# An antibody Fv against the KorC repressor

The target was the KorC repressor protein from Halopseudomonas xinjiangensis.

Target sequence: MEIPPPYTPKQAYVPTVSLLPYDGGWQAPDREAVRAVLTKAKLDPRLASDFLGVSRKEVNRWTTGEGDVPFACWALLCWRAGVGFTEVWW

Starting Fv, numbered sequentially along each chain: VH: EVQLVQSGPEVKKPGASIKVSCRASGYTFTDYATTWVRQAPGQGLEWMGWINLSIFTKNSAQKFQGRVTMTTDTSTSTAYMEVRSLRSDDTAVYYCARMPIGELWANRRIYWGQGTLVTVSS VL: DIVMTQSPLSLPVTLGQPASISCRSSRGPRSRYGKSYLNWFQQRPGQSPRRLIHNVSNRDSGVPDRFSGSGSRTDFTLKISRVEAEDVGVYYCMQGLDFTLTFGQGTKVEIK

Computed backbone of the complex, before any changes:
Amino acid sequence: MEIPPPYTPKQAYVPTVSLLPYDGGWQAPDREAVRAVLTKAKLDPRLASDFLGVSRKEVNRWTTGEGDVPFACWALLCWRAGVGFTEVWW
Amino acid sequence: EVQLVQSGPEVKKPGASIKVSCRASGYTFTDYATTWVRQAPGQGLEWMGWINLSIFTKNSAQKFQGRVTMTTDTSTSTAYMEVRSLRSDDTAVYYCARMPIGELWANRRIYWGQGTLVTVSS
Amino acid sequence: DIVMTQSPLSLPVTLGQPASISCRSSRGPRSRYGKSYLNWFQQRPGQSPRRLIHNVSNRDSGVPDRFSGSGSRTDFTLKISRVEAEDVGVYYCMQGLDFTLTFGQGTKVEIK
Repeated sequence: MEIPPPYTPKQAYVPTVSLLPYDGGWQAPDREAVRAVLTKAKLDPRLASDFLGVSRKEVNRWTTGEGDVPFACWALLCWRAGVGFTEVWW
Repeated sequence: EVQLVQSGPEVKKPGASIKVSCRASGYTFTDYATTWVRQAPGQGLEWMGWINLSIFTKNSAQKFQGRVTMTTDTSTSTAYMEVRSLRSDDTAVYYCARMPIGELWANRRIYWGQGTLVTVSS
Repeated sequence: DIVMTQSPLSLPVTLGQPASISCRSSRGPRSRYGKSYLNWFQQRPGQSPRRLIHNVSNRDSGVPDRFSGSGSRTDFTLKISRVEAEDVGVYYCMQGLDFTLTFGQGTKVEIK
């Protein structure tokens, strides 16, 4: 088999609606954004459950898309990952 | 010294696509948003979108969602903007810019690329 | 989407006299903690835009003090206290809100 052409992975981006204030139009991110932020924060589901004080089952629901991450949990994850705490239009 | 150097002018047929490049130098590329603005002949400025690697976000004006793609190559400090399904009213000068983001950075200087004329004609 | 409306669109001025440009946004921040970052740009013929004012009223470095900005939420004004020949060009307001940027239509300033 020939060597495939260079692969550039799709970069995951955090939806800007998930970085709005809760009372300013906030919408929960999709599972791909949750997974990307967990990876950047260096958290697997167990470490995330410890960091947030929620069950591992709840974290797993967010990563699979079976449930939405709550605003406060998302804000903490973004803070840990260095997302959403820079100077953005809030 | 901060520079943004864009790809050269292009002529395209309706229905084609165009990918404009914007090579940055003189600053840490991943610390700033790269913003895309266009200006049709004799018309005003129109924001197309931005890509900001420091906060892992990008956004575009609703008019362009679905047919504009913004990407980067951090190894070459280059931003790209692609417009698909070109129409004659997409004829414009396309600019990239390093824009400061947020209140703490608001006094930082804005740097503009030299502009890329894209002409869409039958 | 947010719409920014400038008035007037064409502004013939006399040298040495004041000039005023208004900009109205179709929407302000939804959150009481939200900010809309209103900027003013000048574009001289054949040049890239230059920012004059950021965050409603703060002059950028090197901008003469004859330029001033004011306003709040949805209504904003750029004033030139004494128009000089070098002030000809097109002026744009731009609002940053909800991770979007929106330019006004532009106001062409010309010497009478």

Every structure and binding outcome here came from prediction, not measurement.

## Heavy-chain CDR-H2 and light-chain CDR-L3

The first mutant, heavy-chain F56L, was predicted to bind more tightly than the starting design. Leucine kept the backbone hydrogen bond with target V14 and the packing against target K40, and also reached target A36. A smaller, branched side chain may have fitted this helical surface better than a flat ring. The mutant became the parent sequence.

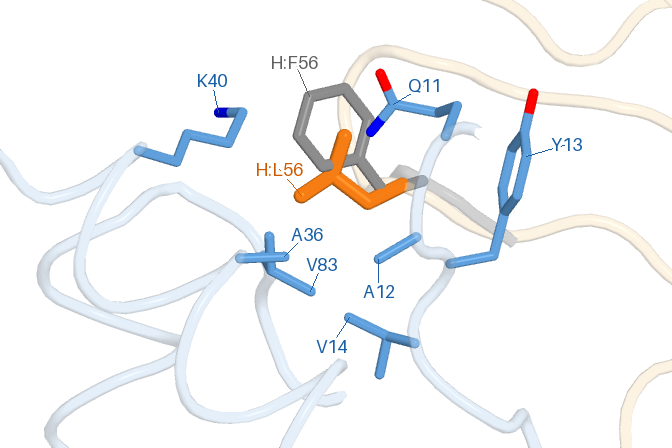
Heavy-chain F56L, with the old side chain in gray, the new one in orange, and target residues including V14, A36 and K40 in blue. The close-ups each come from a single predicted structure, whose polar contacts are dashed; only those that persist from model to model count as bonds in the text.

Light-chain D98N looked like a step backward in the model and was dropped. Aspartate had rested against target L20, whereas asparagine gave up that contact and formed a backbone hydrogen bond with target W89. The new bond apparently did not repay the loss of packing or charge.

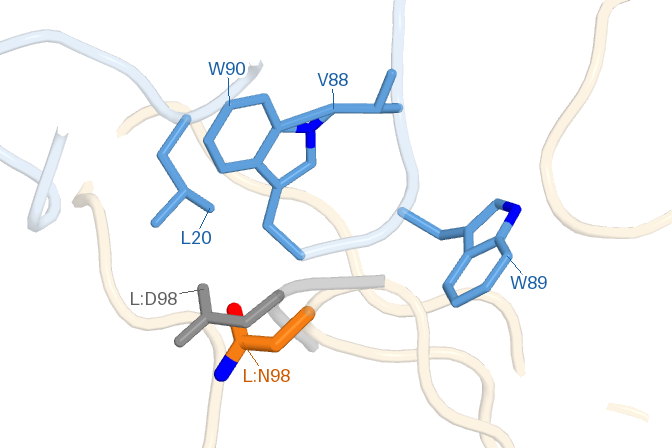
Light-chain D98N near target L20 and W89.

Heavy-chain I55W was classed as affinity-enhancing by the prediction. Isoleucine had contacted target V83, and the broader indole also covered target G84, where the absence of a side chain can let a ring lie close to the backbone. Elsewhere, heavy-chain W50 met target T16, while light-chain Y37 lost target W89. The change was carried forward.

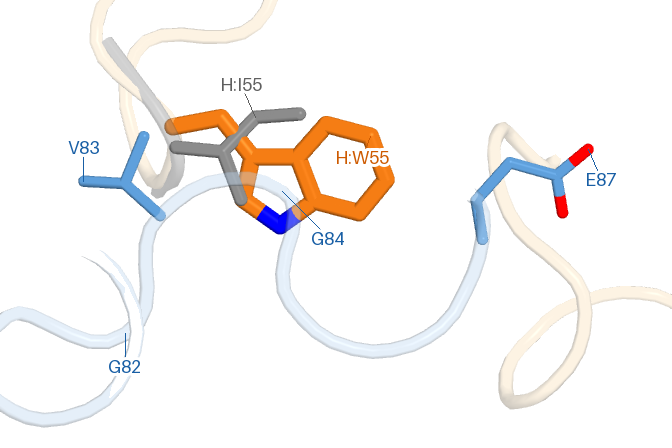
Heavy-chain I55W beside target V83 and G84.

## Heavy-chain CDR-H3 and light-chain CDR-L1

The thing to know about heavy-chain L104R was that it weakened the modelled interaction. Neither leucine nor arginine held a stable contact, and heavy-chain T57 replaced heavy-chain N59 against target T16. These contacts did not explain the decline, and the parent sequence stayed.

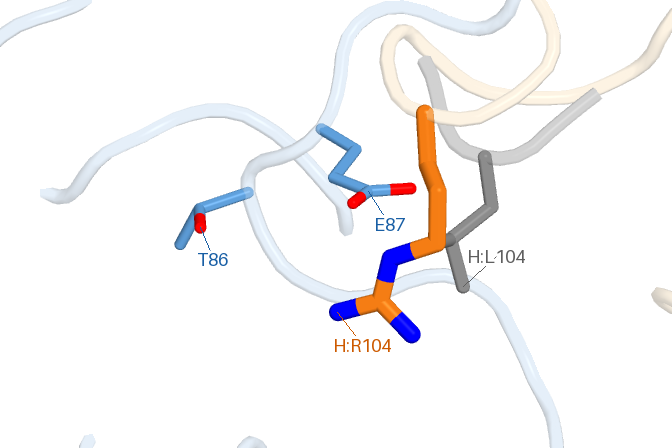
Heavy-chain L104R near target T86 and E87.

For light-chain Y33F, the predicted call was little change in binding. Tyrosine had only grazed target D23 and W89, and phenylalanine grazed just the former, so the hydroxyl probably contributed little. The backbone of light-chain R32 gained a hydrogen bond to target D23, but the change was not kept.

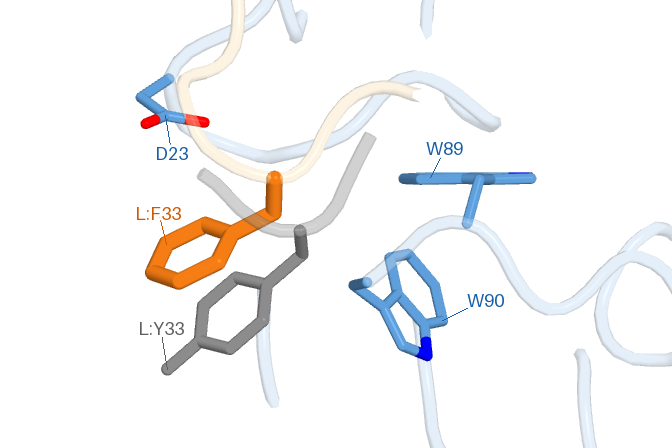
Light-chain Y33F near target D23, W89 and W90.

Together, heavy-chain L104R and W105S with light-chain G34I raised predicted binding. None of the replaced residues had held a stable contact in the parent sequence. Now heavy-chain R104 lay against target E87, heavy-chain S105 hydrogen-bonded to it, and light-chain I34 met target P21. Target D23 also gained packing from light-chain Y33, plus a salt bridge and hydrogen bond from light-chain R32.

Polar groups beside a glutamate and a hydrophobic group beside a proline made chemical sense, but no single change could take the credit. Since L104R alone had been unfavorable, its effect may have depended on its neighbors. All three changes entered the parent sequence.

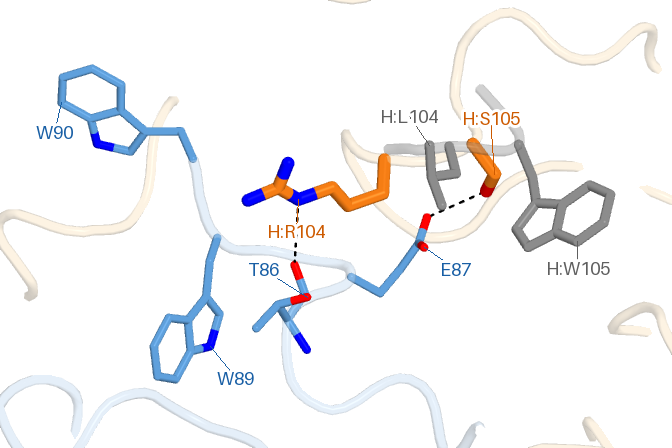
Heavy-chain L104R and W105S around target E87, W89 and W90.

## Heavy-chain positions 54 and 57 and light-chain position 98

The heavy-chain S54T mutant was expected to bind less tightly than the parent sequence and was set aside. Both residues hydrogen-bonded to target K40 through their backbone, so the contacts offered no explanation. Threonine's branched side chain may have suited the loop less well.

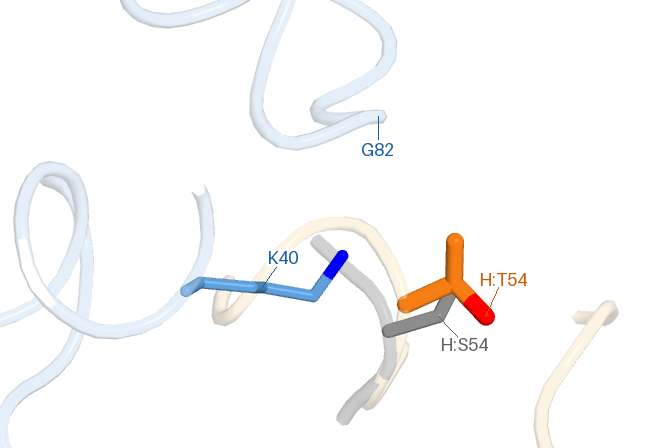
Heavy-chain S54T near target K40 and G82.

Light-chain D98I looked like a setback for predicted binding. Isoleucine still touched target L20, and the heavy-chain R104 backbone gained a hydrogen bond to target E87. However, heavy-chain N59 left target T16, and light-chain R32 lost its backbone bond to target D23. Extra hydrophobicity beside a leucine was evidently not enough, and the change was discarded.

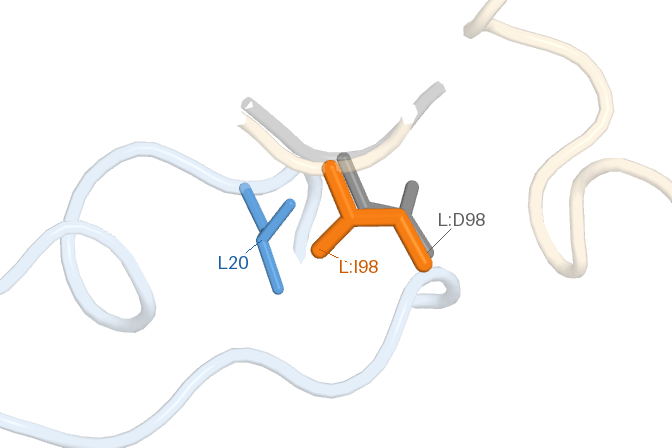
Light-chain D98I beside target L20.

The mutant combining light-chain Y37S and D98N was computed to be roughly affinity-preserving. Light-chain position 37, in CDR-L1, had no lasting contact before or after, and this time asparagine stayed against target L20. That retained packing might explain the contrast with D98N alone, although the accompanying change and different parent sequence prevented a clean comparison. Neither change was kept.

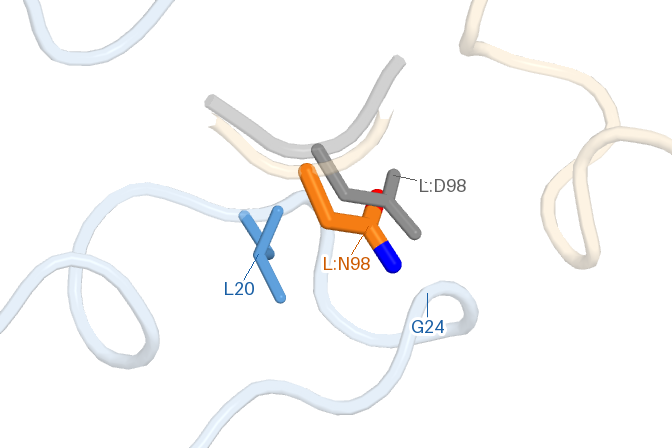
Light-chain D98N near target L20 and G24.

The main point about heavy-chain S54N with T57S was that the pair strengthened the predicted interaction. Asparagine preserved the backbone bond to target K40, while its amide added hydrogen bonds to that lysine and to the backbone of target G82. Threonine had packed against target V14, but serine only brushed target Y13, V14, T16 and L19, and heavy-chain N59 lost target T16. The amide's longer reach was a plausible source of the gain, though it was not tested alone. Both changes were carried forward.

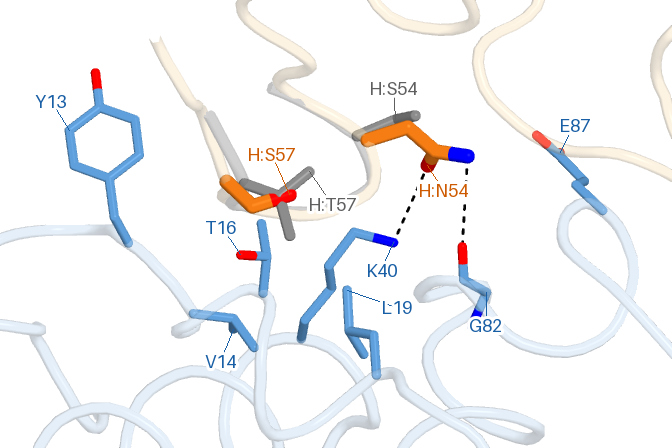
Heavy-chain S54N and T57S with target V14, T16, K40 and G82.

## The hydrophobic surface around target L19, V83 and V88

For heavy-chain W55L with I101V, the prediction was sharply reduced binding. Leucine kept target V83 and G84 but lost tryptophan's reach to target E87 and V88. The neighboring heavy-chain N54 also lost its side-chain bonds to target K40 and G82. Heavy-chain position 101, in CDR-H3, made no stable contact either way, which pointed toward the missing indole without proving it responsible. The parent sequence was retained.

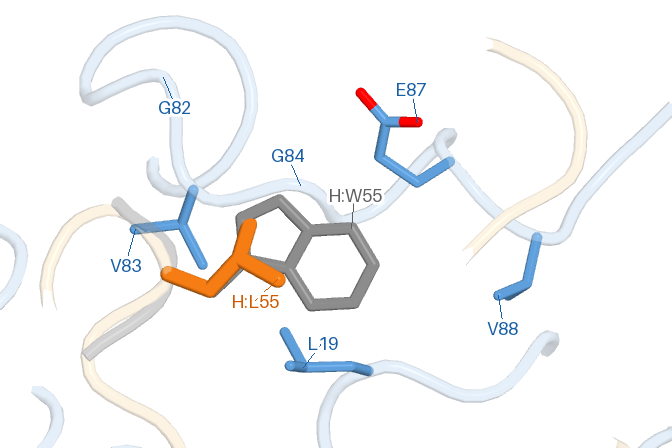
Heavy-chain W55L with target V83, G84, E87 and V88.

Heavy-chain G102A with light-chain F99L lowered predicted binding, and neither was kept. Alanine settled against target E87, which glycine had only skimmed. Leucine held target T16, L19 and L20 but fell short of target V88. Heavy-chain N59 regained target T16, yet heavy-chain N54 lost its bond to target G82, heavy-chain W55 left target E87, and light-chain Y33 lost its backbone bond with target W90. Either the smaller side chain or a stiffer CDR-H3 could have been responsible.

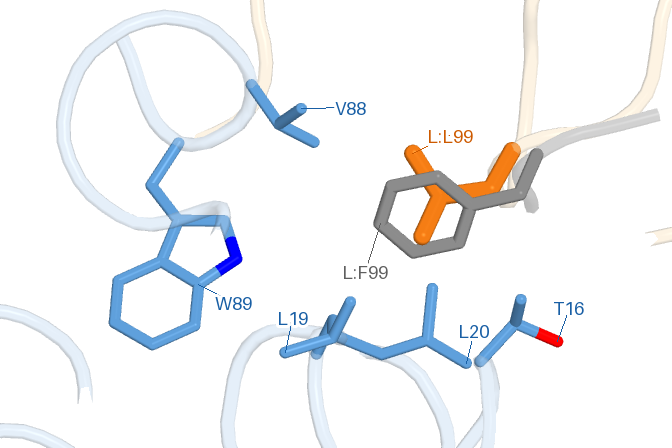
Light-chain F99L among target T16, L19, L20 and V88.

The mutant carrying heavy-chain W55I and S57A was predicted to bind more weakly than the parent sequence and was dropped. Isoleucine retained only target V83, while alanine made the same glancing contacts as serine. Heavy-chain L53 gained target Y13, but heavy-chain N54 lost its hydrogen bonds to target K40 and G82. This again suggested that the tryptophan helped position its neighbor.

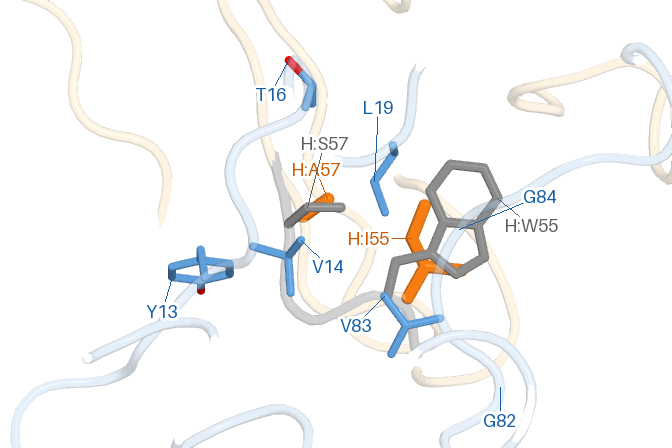
Heavy-chain W55I and S57A near target V14, L19, V83 and G84.

## Along the target loop from G82 to W90

Heavy-chain E103A with light-chain Y33W looked like an improvement in the model. Alanine lost glutamate's backbone bond with target V88 and only brushed target E87, but removing a negative charge there may have eased repulsion. Tryptophan kept the backbone bond with target W90 and moved its packing from target D23 and W90 to target P21 and W89, both natural partners for a large ring.

New hydrogen bonds joined the heavy-chain G102 backbone to target E87 and heavy-chain R104 to the target W90 backbone. Heavy-chain N59 returned to target T16, while light-chain R32 lost its backbone bond to target D23. Both changes were kept, their separate contributions unknown.

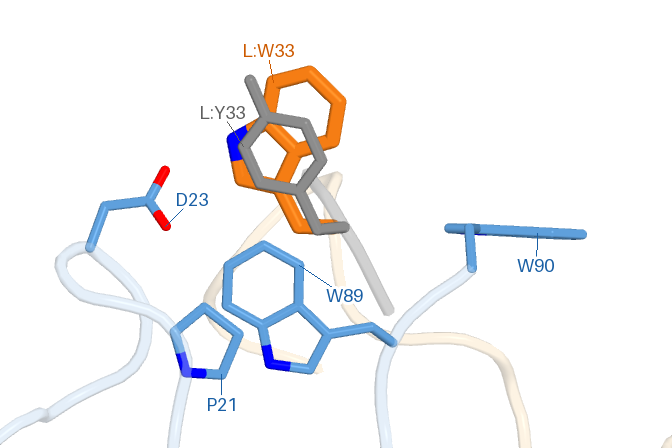
Light-chain Y33W with target P21, D23, W89 and W90.

Heavy-chain W55F with K58D was computed to be strongly affinity-lowering. Phenylalanine retained target L19, V83 and G84 but not E87, and the charge reversal traded contact with target Y13 for target A12. The Fv shifted, rearranging CDR-H2 contacts around target Y13 and V14 and breaking the backbone bonds from heavy-chain G102 and R104 to target E87. Either change could have driven this movement, and both were rejected.

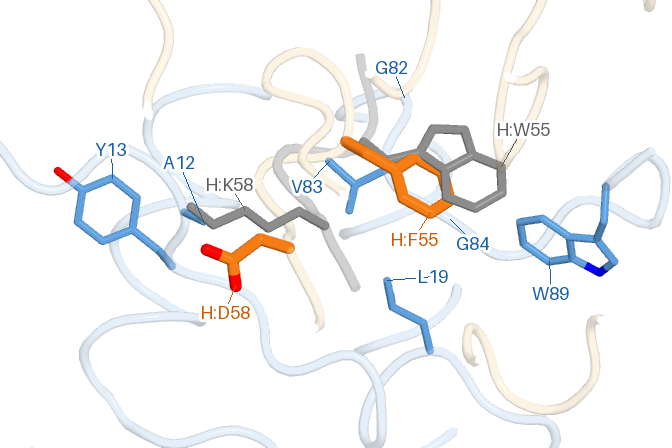
Heavy-chain W55F and K58D near target A12, Y13, L19 and V83.

What mattered about heavy-chain W55T was that, by itself, it greatly weakened the predicted interaction. Threonine touched target V83 and G84 but no longer reached target L19 or E87. Heavy-chain I51 and L53 gained target Y13, whereas heavy-chain N54 lost its side-chain bond to target K40, and heavy-chain S57 and N59 left target V14 and T16, respectively. The indole seemed both to cover the target and to brace the surrounding loop. The parent sequence stood.

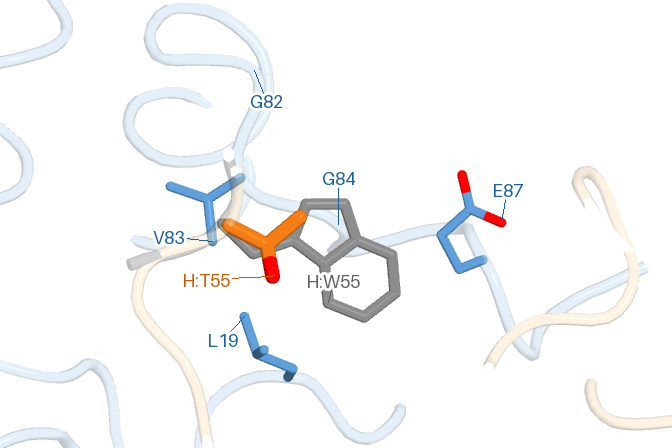
Heavy-chain W55T with target L19, V83, G84 and E87.

## The whole interface

The best design carried heavy-chain S54N, I55W, F56L, T57S, E103A, L104R and W105S, with light-chain Y33W and G34I. It was predicted to bind far better than the starting Fv, and its interface was modelled with confidence.

Final Fv: VH: EVQLVQSGPEVKKPGASIKVSCRASGYTFTDYATTWVRQAPGQGLEWMGWINLNWLSKNSAQKFQGRVTMTTDTSTSTAYMEVRSLRSDDTAVYYCARMPIGARSANRRIYWGQGTLVTVSS VL: DIVMTQSPLSLPVTLGQPASISCRSSRGPRSRWIKSYLNWFQQRPGQSPRRLIHNVSNRDSGVPDRFSGSGSRTDFTLKISRVEAEDVGVYYCMQGLDFTLTFGQGTKVEIK

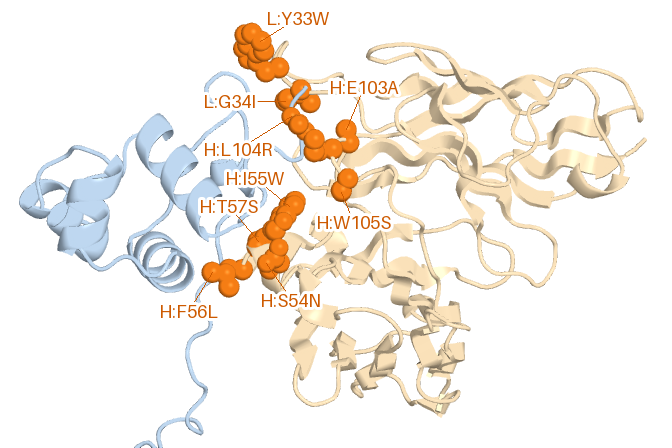
The final complex, with the target in pale blue, the Fv in pale orange and the changed side chains as orange spheres.

In the heavy chain, the predictions most clearly favored tryptophan at 55, spanning target L19, V83, G84 and E87. They also preferred leucine to phenylalanine at 56, against target A36 and K40. Combined changes supported asparagine at heavy-chain 54 for hydrogen bonding, and alanine, arginine and serine at heavy-chain 103 to 105 around the acidic target E87.

In the light chain, the favored combinations placed tryptophan at 33 and isoleucine at 34 against target P21, with the CDR-L1 backbone bonding to target V88 and W90. Light-chain F99 supplied an aromatic ring across target T16, L19, L20 and V88.

The predictions argued against smaller residues at heavy-chain 55, threonine at heavy-chain 54, heavy-chain L104R alone, and lone replacement of light-chain D98 by asparagine or isoleucine. Heavy-chain K58D and G102A and light-chain F99L remained suspect, having appeared only in unfavorable pairs.